The target is an acyl carrier protein from an unclassified Pseudomonas, or possibly one domain of it: MNATPLAVIADYFLREPNELLPHLHLIDDLGADSLEILEITEALNERLGIDIPERQLAHIRTVGELCALAHSQIR

The starting binder is a nanobody (VHH), numbered sequentially along its chain: QVQLQESGGGLVQAGGSLRLSCAASGSISSRYVMGWYRQAPGKQRELVAVIIGEFTNYADSVKGRFTISRDNAKNTVYLQMDSLRPEDTAVYYCNAEDLYSPDVEYWGQGTQVTVSS

This is the structural model for those sequences.
């Protein structure tokens, strides 16, 4: 199984999944900008077959928050 | 190996509350994606709530009514269910998935929640 939220995020940053601790900040720790957060979200939607509500992205700061949001959308 | 045991289910009137518990026999610290799922008769199992470390999220249908939490000292995850509706009637299952090795996954046996109108 390669299509988990954590694996998708790790692939985007060219990291191994175990390097992505849930408390890491997407912007402050991993260096993402607003465009990159949208790109990661699109990758999550495509690879997991989900539709993350754009309105909820404004509340997302960390790897763990994004993973929990993505998990909540998986059927 | 982790064994999960749900408790706290039962019959409750619409508008009422229940608190489900999921006790684990092994460590379920931040390494696991802990979740509550439910399955109503004739429907597919669906995610209700998830907790990863301190980070939570919910299915839209329960947001604002249900709260997932964990007590690491007791190795237990909870689901507080408020403002219950008849459509919340289902068997509720606890799930633990290893965050880094998702093929490592454990399920409880389930606890029935019945909400009468």
């Amino acid at each position: 199984m390669n299509a988990t939220p954590l694996a998708v995020i790790a692939d985007y940053f060219l990291r191994e999944p175990n390097e992505l601790l849930p408390h890491l900040h997407l912007i402050d720790d991993l260096g993402a900008d607003s465009l990159e957060i949208l790109e990661i979200t699109e990758a999550l939607n495509e690879r997991l077959g989900i539709d993350i509500p754009e309105r909820q992205l404004a509340h997302i700061r960390t790897v763990g928050e994004l993973c929990a949001l993505a998990h909540s959308q998986i059927r | 190996q982790v064994q999960l045991q749900e408790s706290g289910g039962g019959l409750v009137q619409a508008g009422g509350s229940l608190r489900l518990s999921c006790a684990a026999s092994g460590s379920i610290s931040s390494r696991y994606v802990m979740g509550w799922y439910r399955q109503a008769p004739g429907k597919q199992r669906e995610l209700v709530a998830v907790i990863i470390g301190e980070f939570t999220n919910y299915a839209d249908s329960v947001k604002g009514r249900f709260t997932i939490s964990r007590d690491n000292a007791k190795n237990t995850v909870y689901l507080q269910m408020d403002s219950l509706r008849p459509e919340d009637t289902a068997v509720y299952y606890c799930n633990a998935e290893d965050l880094y090795s998702p093929d490592v996954e454990y399920w409880g046996q389930g606890t029935q929640v019945t909400v009468s109108s």

The site combines a helical stretch of the target, from Gly64 to Ser72, with the N-terminal region around Thr4 and Leu6 and a patch at Pro17, Asn18 and Pro22. The nanobody reaches it mainly through its CDR2 and CDR3 loops.

All structures and binding changes here come from a computer model's assessment of predicted interfaces, and none is measured. Each design is built from and compared with the reference, the best design so far. Substituted residues belong to the binder, and the residues they touch belong to the target.

## Design 1: CDR2 positions 50, 55 and 58

Val50 rests on Ala68 and His71, Phe55 covers Pro22, His23, Thr62, Gly64 and Glu65, and Tyr58 grazes Ser72. What do V50L, F55Y and Y58F do?

Prediction: The design ranks far lower. Leu50 keeps only Ala68, Tyr55 moves to Ile60, Glu65 and Ala68, and Phe58 has no lasting contact. The binder's Lys63 also loses its hydrogen bond to the target's Gln56. Added bulk may displace the loop.

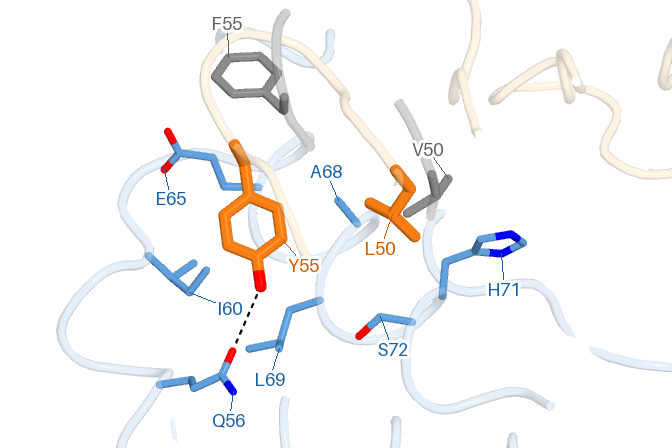
F55Y and V50L near the target's Glu65, Ala68 and His71, with old side chains gray, new ones orange and target residues blue. Here and below, any dashes link polar atoms that lie close in one sampled model; the discussion ignores those that don't recur across predictions.

## Design 2: Two CDR2 rings

Phe55 lies between Pro22 and Glu65, while Tyr58 only brushes Ser72. How does the binder take the aliphatic replacements F55I and Y58L?

Prediction: The effect is strongly negative, and the model cannot place the binder reliably. With no trustworthy contacts, the cause stays open.

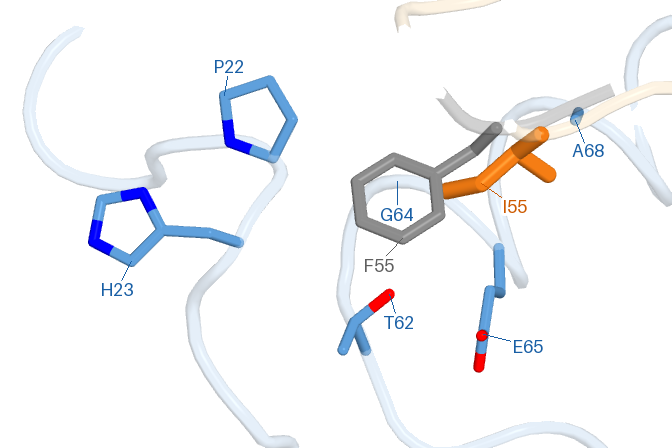
F55I with the target's Pro22, His23, Gly64 and Glu65.

## Design 3: Positions 52, 55 and 99

Ile52 touches Cys67 and Ala68, Phe55 spans Pro22 to Glu65, and Leu99 in CDR3 meets Leu6 and Pro22. What follows from I52F, F55A and L99Q?

Prediction: It ranks higher and becomes the reference, carrying all three substitutions forward. The pose shifts: Phe52 sits among Leu6, Pro22, Gly64 and Cys67, with Ala55 against Gly64 and Glu65. Gln99 touches Leu6 and hydrogen-bonds to its backbone, while its own backbone bonds to Thr4.

Elsewhere, the binder's Ser30 reaches Pro22, and its Tyr37 and Glu97 hydrogen-bond to His71, though the Lys63 bond goes. Shrinking residue 55 may let the new ring settle into a hydrophobic patch, but no single substitution can take the credit.

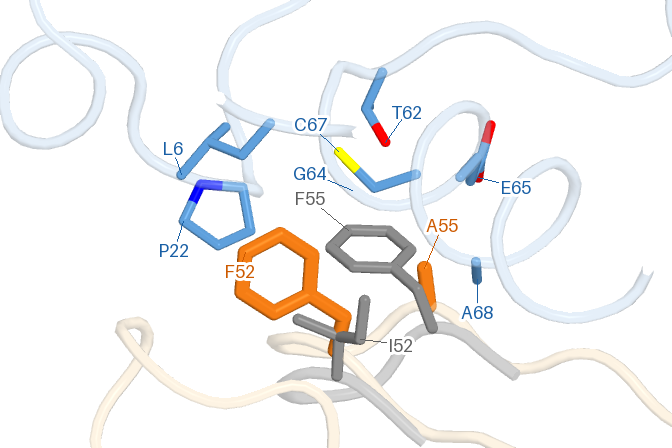
F55A and I52F among the target's Leu6, Pro22, Gly64 and Cys67.

## Design 4: One position in each loop

Val33 in CDR1 touches His71, Ala55 meets Gly64 and Glu65, and Pro102 in CDR3 touches Asn2. Do V33I, A55Y and P102D help?

Prediction: They sharply diminish predicted binding. Ile33 adds Cys67 and Tyr55 adds Pro22, His23 and Thr62, while Asp102 only skims the N-terminus. However, Phe52 loses Leu6 and Glu97 loses its hydrogen bond. Larger neighbours may push Phe52 out of place.

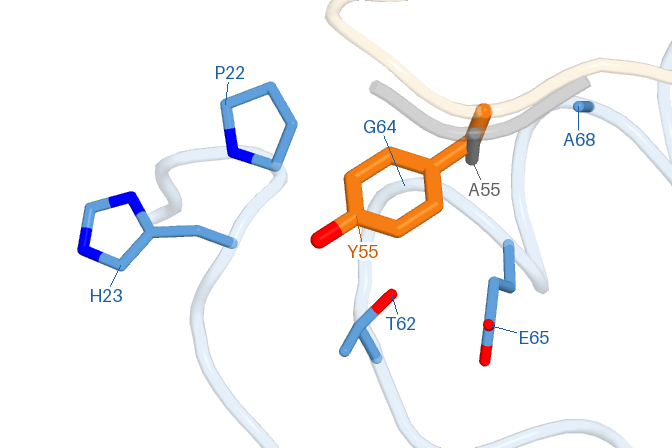
A55Y beside the target's Pro22, His23, Thr62 and Glu65.

## Design 5: The middle of CDR3

Tyr100 lies against Leu6, Pro17 and Asn18, and Ser101 grazes Thr4. What happens with Y100L and S101T?

Prediction: The design ranks lower. Leu100 holds Pro17 and Asn18 but misses Leu6, and Thr101 remains peripheral. Leucine probably covers this patch less fully than a flat ring.

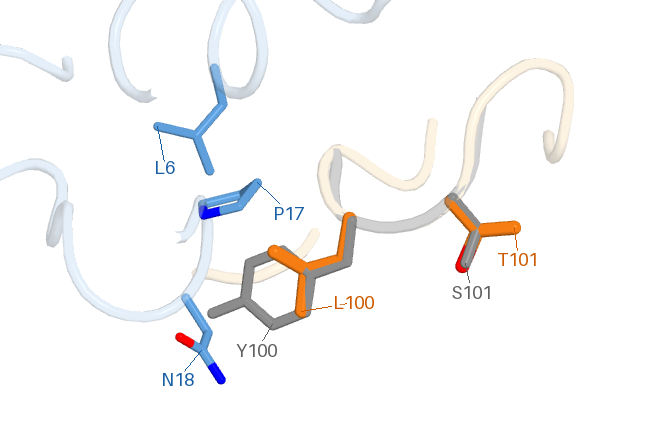
Y100L and S101T near the target's Leu6, Pro17 and Asn18.

## Design 6: A glycine and an aspartate

Gly53 in CDR2 just reaches Pro22, and Asp98 in CDR3 just reaches Thr4. How do G53V and D98S fare?

Prediction: The effect is large and negative. Val53 presses on Pro22 and Ser98 stays marginal, but the binder's Ser30, Val50 and Phe52 lose Pro22, Ala68 and Leu6, respectively. A side chain at 53 may act as a wedge.

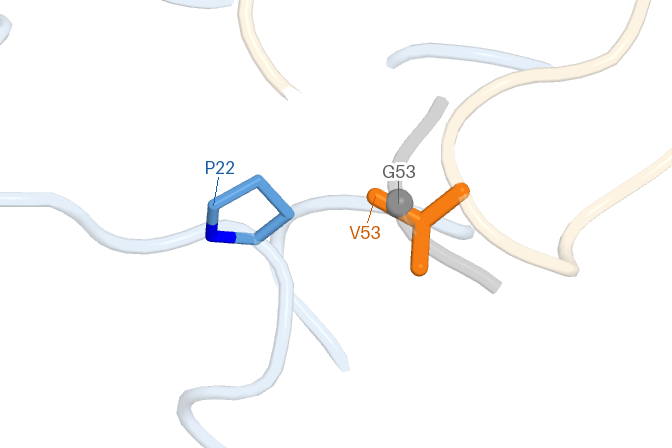
G53V next to the target's Pro22.

## Design 7: Positions 97 and 102

Glu97 leans on His71 and hydrogen-bonds to it, while Pro102 touches Asn2. What comes of E97F and P102A?

Prediction: The pair boosts predicted binding, and both substitutions enter the new reference. Phe97 lies against His71 without the hydrogen bond, and Ala102 touches Asn2 and Ala3. An aromatic ring may suit histidine's ring, and alanine may fit closer to the N-terminus, though their contributions cannot be separated.

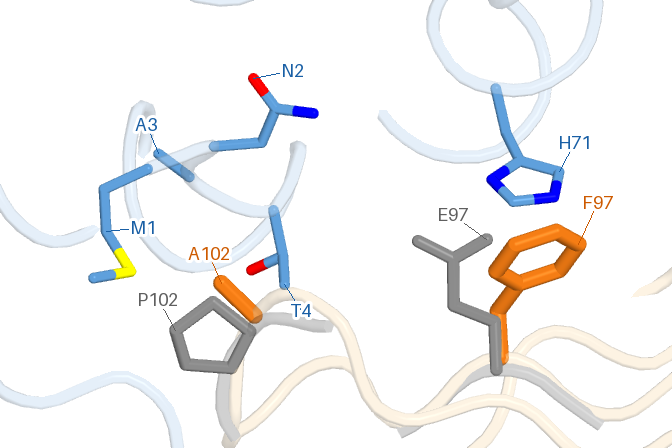
P102A and E97F with the target's Asn2, Ala3 and His71.

## Design 8: Positions 30, 97 and 100

Ser30 in CDR1 touches Pro22, Phe97 meets His71, and Tyr100 covers Leu6, Pro17 and Asn18. Where do S30A, F97I and Y100S leave the design?

Prediction: It ranks far lower. Ala30 and Ile97 make only glancing contact, Ser100 makes none that lasts, and Gln99 loses its backbone bond to Thr4. Removing both rings probably loosens CDR3.

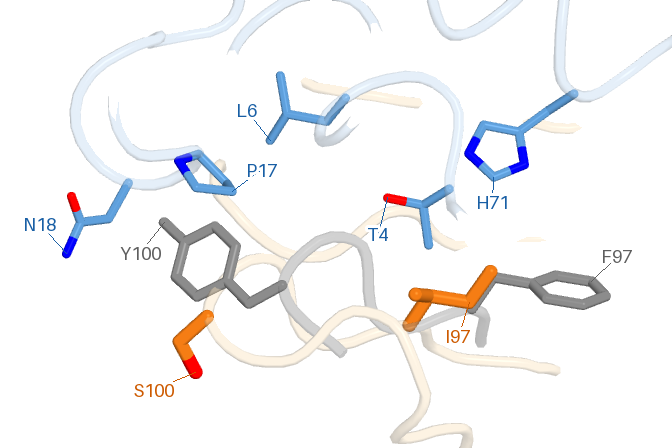
Y100S and F97I near the target's Leu6, Pro17, Asn18 and His71.

## Design 9: Polar residues at 30 and 100

Ser30 sits against Pro22, and Tyr100 against Leu6, Pro17 and Asn18. With Phe97 in place, what do S30N and Y100S do?

Prediction: Expected binding drops steeply. Asn30 keeps Pro22, but Ser100 is disengaged, which points to the missing tyrosine as the likelier cause.

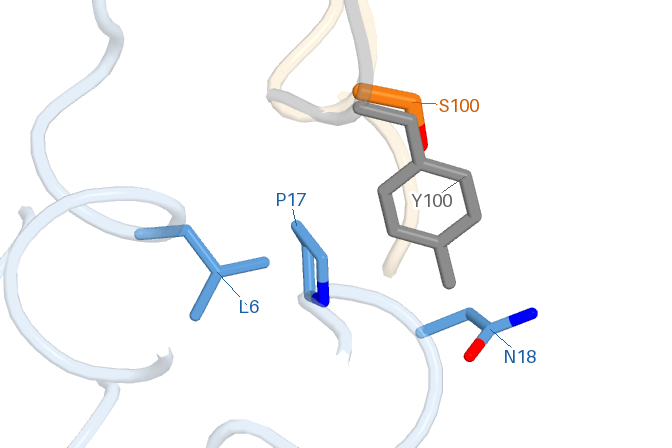
Y100S facing the target's Leu6, Pro17 and Asn18.

## Design 10: Hydroxyls at 33 and 98

Val33 contacts His71, and Asp98 brushes Thr4. Are V33T and D98S an improvement?

Prediction: The design ranks lower. Both positions keep their contacts, and the binder even gains hydrogen bonds from Arg31 to Asn18 and from Tyr100 to the backbone of Leu20. The contacts do not explain the decline.

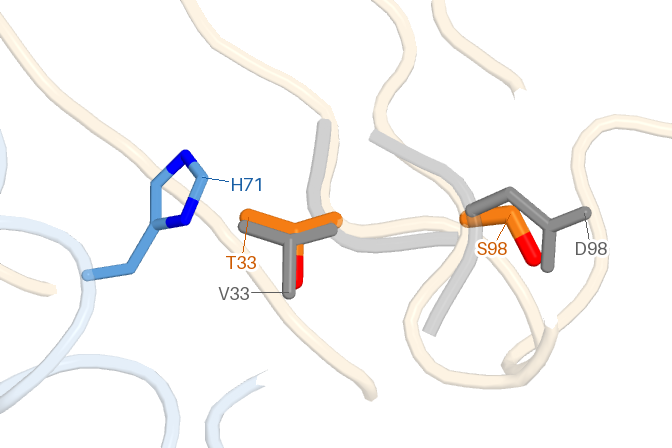
V33T and D98S with the target's His71.

## Design 11: Positions 53, 57 and 97

Gly53 skims Pro22, and Phe97 rests on His71. Asn57 in CDR2 touches Ala68 and hydrogen-bonds to Ser72. What is the effect of G53Y, N57D and F97L?

Prediction: It is strongly negative. Tyr53 meets Pro22, which the binder's Ser30 loses. Asp57 keeps the hydrogen bond but leaves Ala68, and Leu97 still touches His71. Crowding at 53 may again contribute.

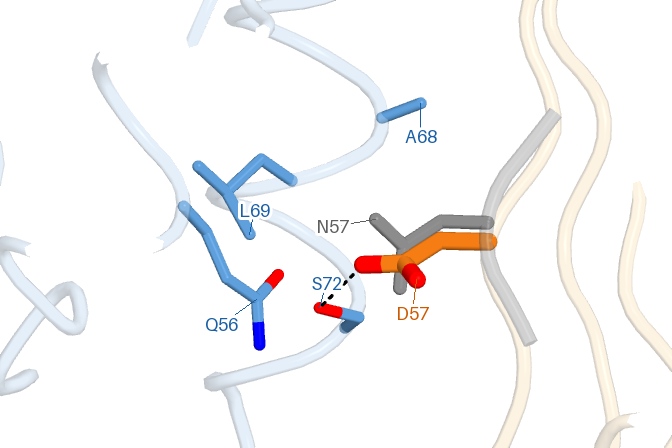
N57D beside the target's Ala68, Leu69 and Ser72.

## Design 12: Positions 53, 57 and 102

Gly53 is just within reach of Pro22, Asn57 meets Ala68 and bonds to Ser72, and Ala102 touches Asn2 and Ala3. How do G53M, N57V and A102Q compare?

Prediction: The design ranks much lower, although Gln102 adds a hydrogen bond to the backbone of Asn2. Val57 cannot bond to Ser72, and as Met53 meets Pro22, Ser30 loses it and Ala55 leaves Gly64. The pattern suggests little room at 53.

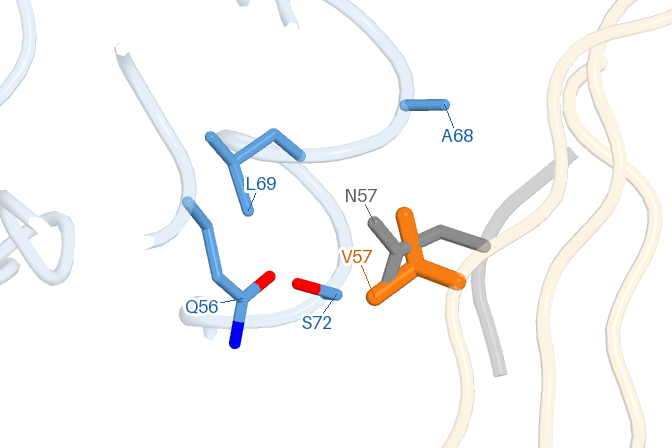
N57V near the target's Ala68, Leu69 and Ser72.

## Design 13: Charged residues at 55 and 98

Ala55 sits against Gly64 and Glu65, and Asp98 grazes Thr4. With a target glutamate nearby, what do A55R and D98E achieve?

Prediction: They greatly diminish expected binding, and no dependable pose emerges. Arginine may be too large here despite its complementary charge, but there are no contacts to confirm this.

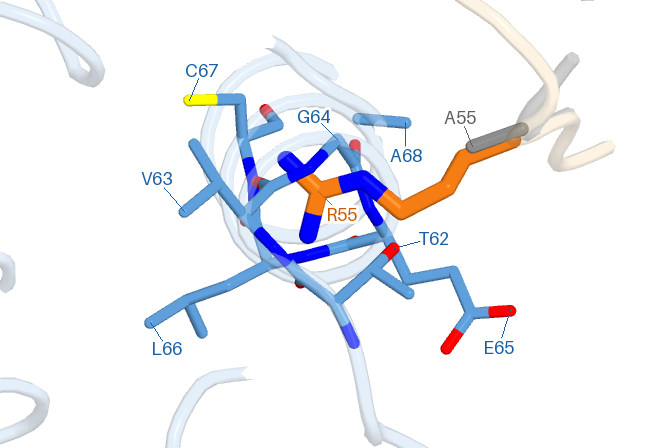
A55R overlaid on the reference pose, near the target's Thr62, Gly64 and Glu65.

## Design 14: Positions 52 and 99

Phe52 contacts Leu6, Pro22, Gly64 and Cys67. Gln99 touches Leu6 and forms hydrogen bonds with it and Thr4. What happens with F52L and Q99A?

Prediction: The design ranks far lower. Leu52 retains only Pro22 and Cys67. Ala99 keeps the backbone bond to Thr4 and still touches Leu6, but cannot hydrogen-bond to it. A weaker hold around Leu6 is the likely cost.

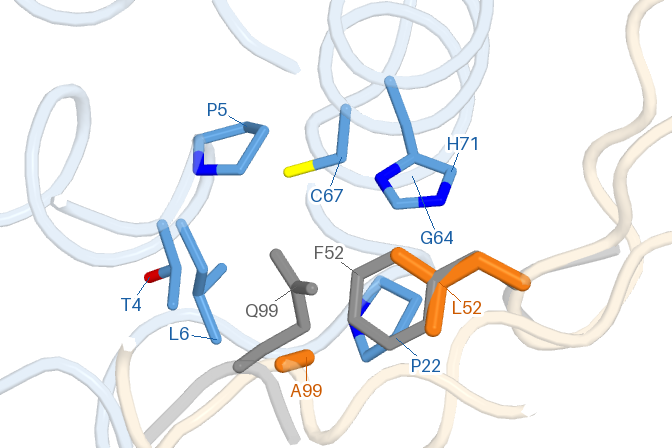
F52L and Q99A among the target's Thr4, Leu6, Pro22 and Cys67.

## Design 15: Positions 98 and 101

Asp98 and Ser101 each make only light contact with Thr4. Do D98E and S101R matter?

Prediction: They have a large negative effect. Both new residues stay marginal, while the binder's Val50 loses His71. The contacts explain little, though a change in CDR3 shape is possible.

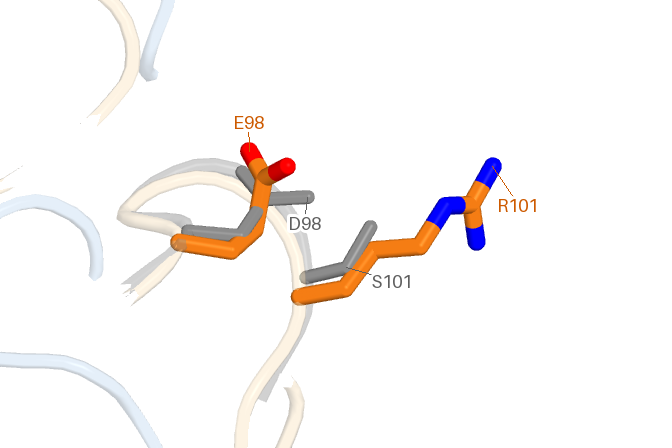
D98E and S101R, with no target residue near enough to draw.

## Design 16: Basic residues in CDR3

Tyr100 covers Leu6, Pro17 and Asn18, and Ser101 skims Thr4. How do Y100K and S101R fare?

Prediction: Modelled binding falls sharply. Lys100 finds no stable partner, and Arg101 only brushes Thr4. A flexible, charged side chain probably suits this largely nonpolar patch poorly.

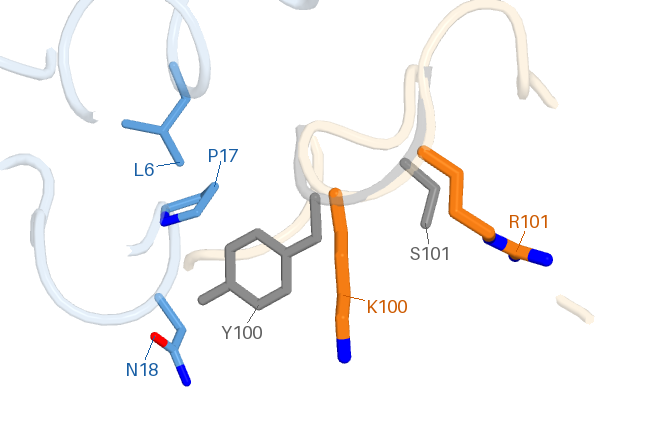
Y100K and S101R near the target's Leu6, Pro17 and Asn18.

## Design 17: Positions 97, 98 and 102

Phe97 lies on His71, Asp98 grazes Thr4, and Ala102 meets Asn2 and Ala3. What follows from F97L, D98L and A102Y?

Prediction: The design ranks much lower. Leu97 hardly reaches His71, and Leu98 and Tyr102 make no sustained contact. Gln99 gains a hydrogen bond to His71, but Ser30 loses Pro22. CDR3 appears to sit differently, wasting the added hydrophobic surface.

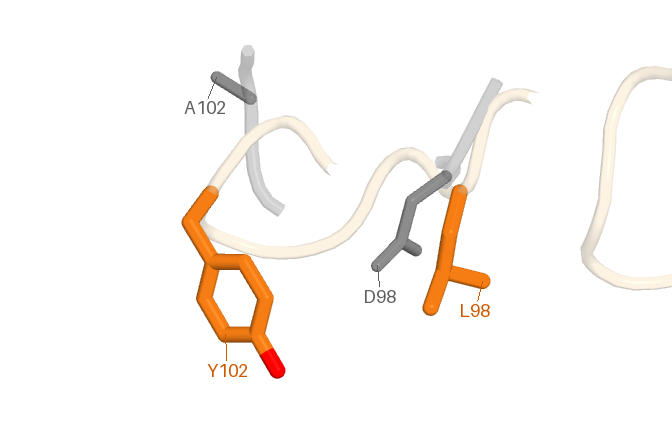
A102Y and D98L, with the old binder overlaid on the new pose and no target residue near enough to draw.

## Design 18: Positions 55 and 103

Ala55 touches Gly64 and Glu65, while Asp103 in CDR3 brushes Met1 and Asn2. What do A55P and D103S do?

Prediction: The effect is strongly negative. Pro55 keeps alanine's partners, and Ser103 drifts out of contact. So small a contact change hardly explains the result, though proline may strain the CDR2 backbone.

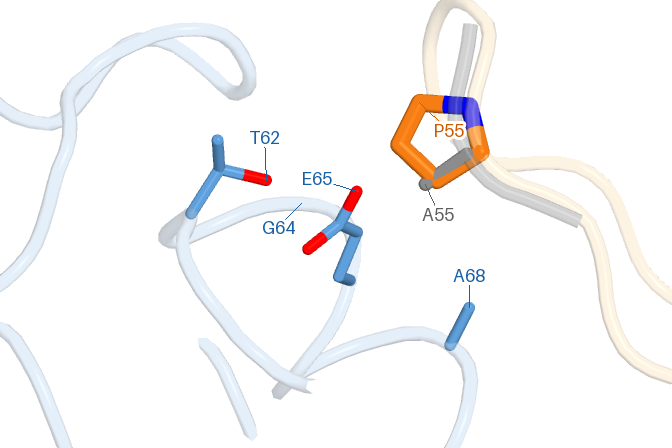
A55P beside the target's Gly64 and Glu65.

## Design 19: Three consecutive CDR3 positions

Asp98 skims Thr4, Gln99 bonds with Thr4 and Leu6, and Tyr100 covers Leu6, Pro17 and Asn18. How do D98H, Q99D and Y100V compare?

Prediction: The design ranks lower. His98 stays peripheral, Asp99 loses the hydrogen bond to Leu6, and Val100 misses Asn18. The binder's Ser30 and Val50 also lose Pro22 and His71, respectively. The shorter side chains at 99 and 100 probably lack reach.

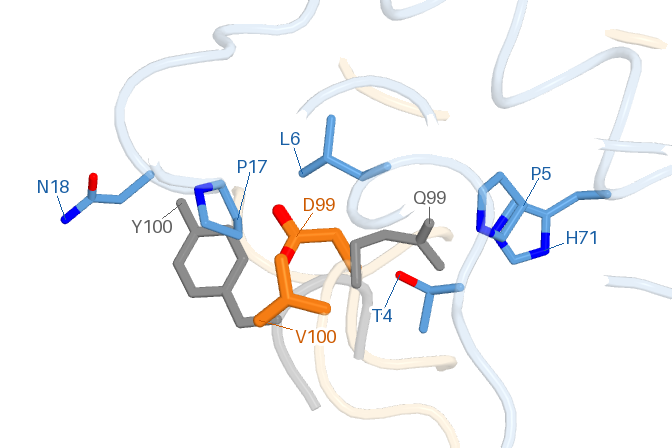
Q99D and Y100V with the target's Thr4, Leu6, Pro17 and Asn18.

## What the target wants

The best overall is design 7, which carries I52F, F55A, E97F, L99Q and P102A and ranks far higher than the start: QVQLQESGGGLVQAGGSLRLSCAASGSISSRYVMGWYRQAPGKQRELVAVIFGEATNYADSVKGRFTISRDNAKNTVYLQMDSLRPEDTAVYYCNAFDQYSADVEYWGQGTQVTVSS

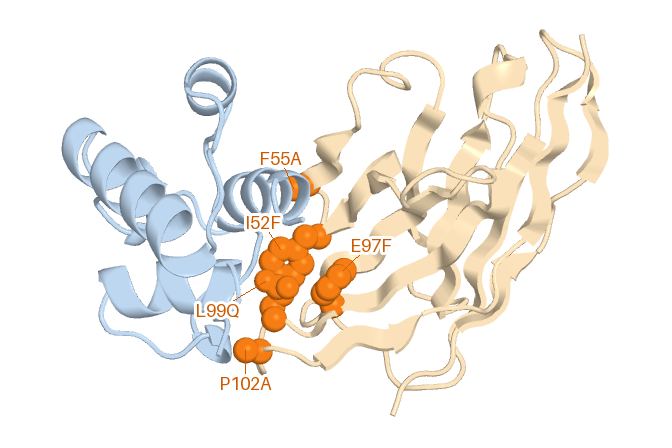
The final complex, with the target pale blue, the binder pale orange and side chains that differ from the start as orange spheres.

Because substitutions always come in groups, the preference at each position is an inference. The predictions favor three aromatic anchors on the binder: Phe52 among the target's Leu6, Pro22, Gly64 and Cys67, Phe97 against His71, and Tyr100 across Leu6, Pro17 and Asn18. They also favor neutral amides that can hydrogen-bond, with Gln99 reaching the backbone of Leu6 and Asn57 reaching Ser72. The binder's Val33, Val50 and Tyr37 complete the setting around His71, while its Ser30 meets Pro22 and its Leu47 meets Ser72.

Around these anchors, the predictions favor small residues: glycine at 53, and alanine at 55 and 102. They disfavor a side chain at 53, bulk or proline at 55 alongside Phe52, and replacing the rings, especially with serine or lysine at 100. Asp98 and Ser101 are best left alone, since every design that alters them ranks lower despite their faint contacts.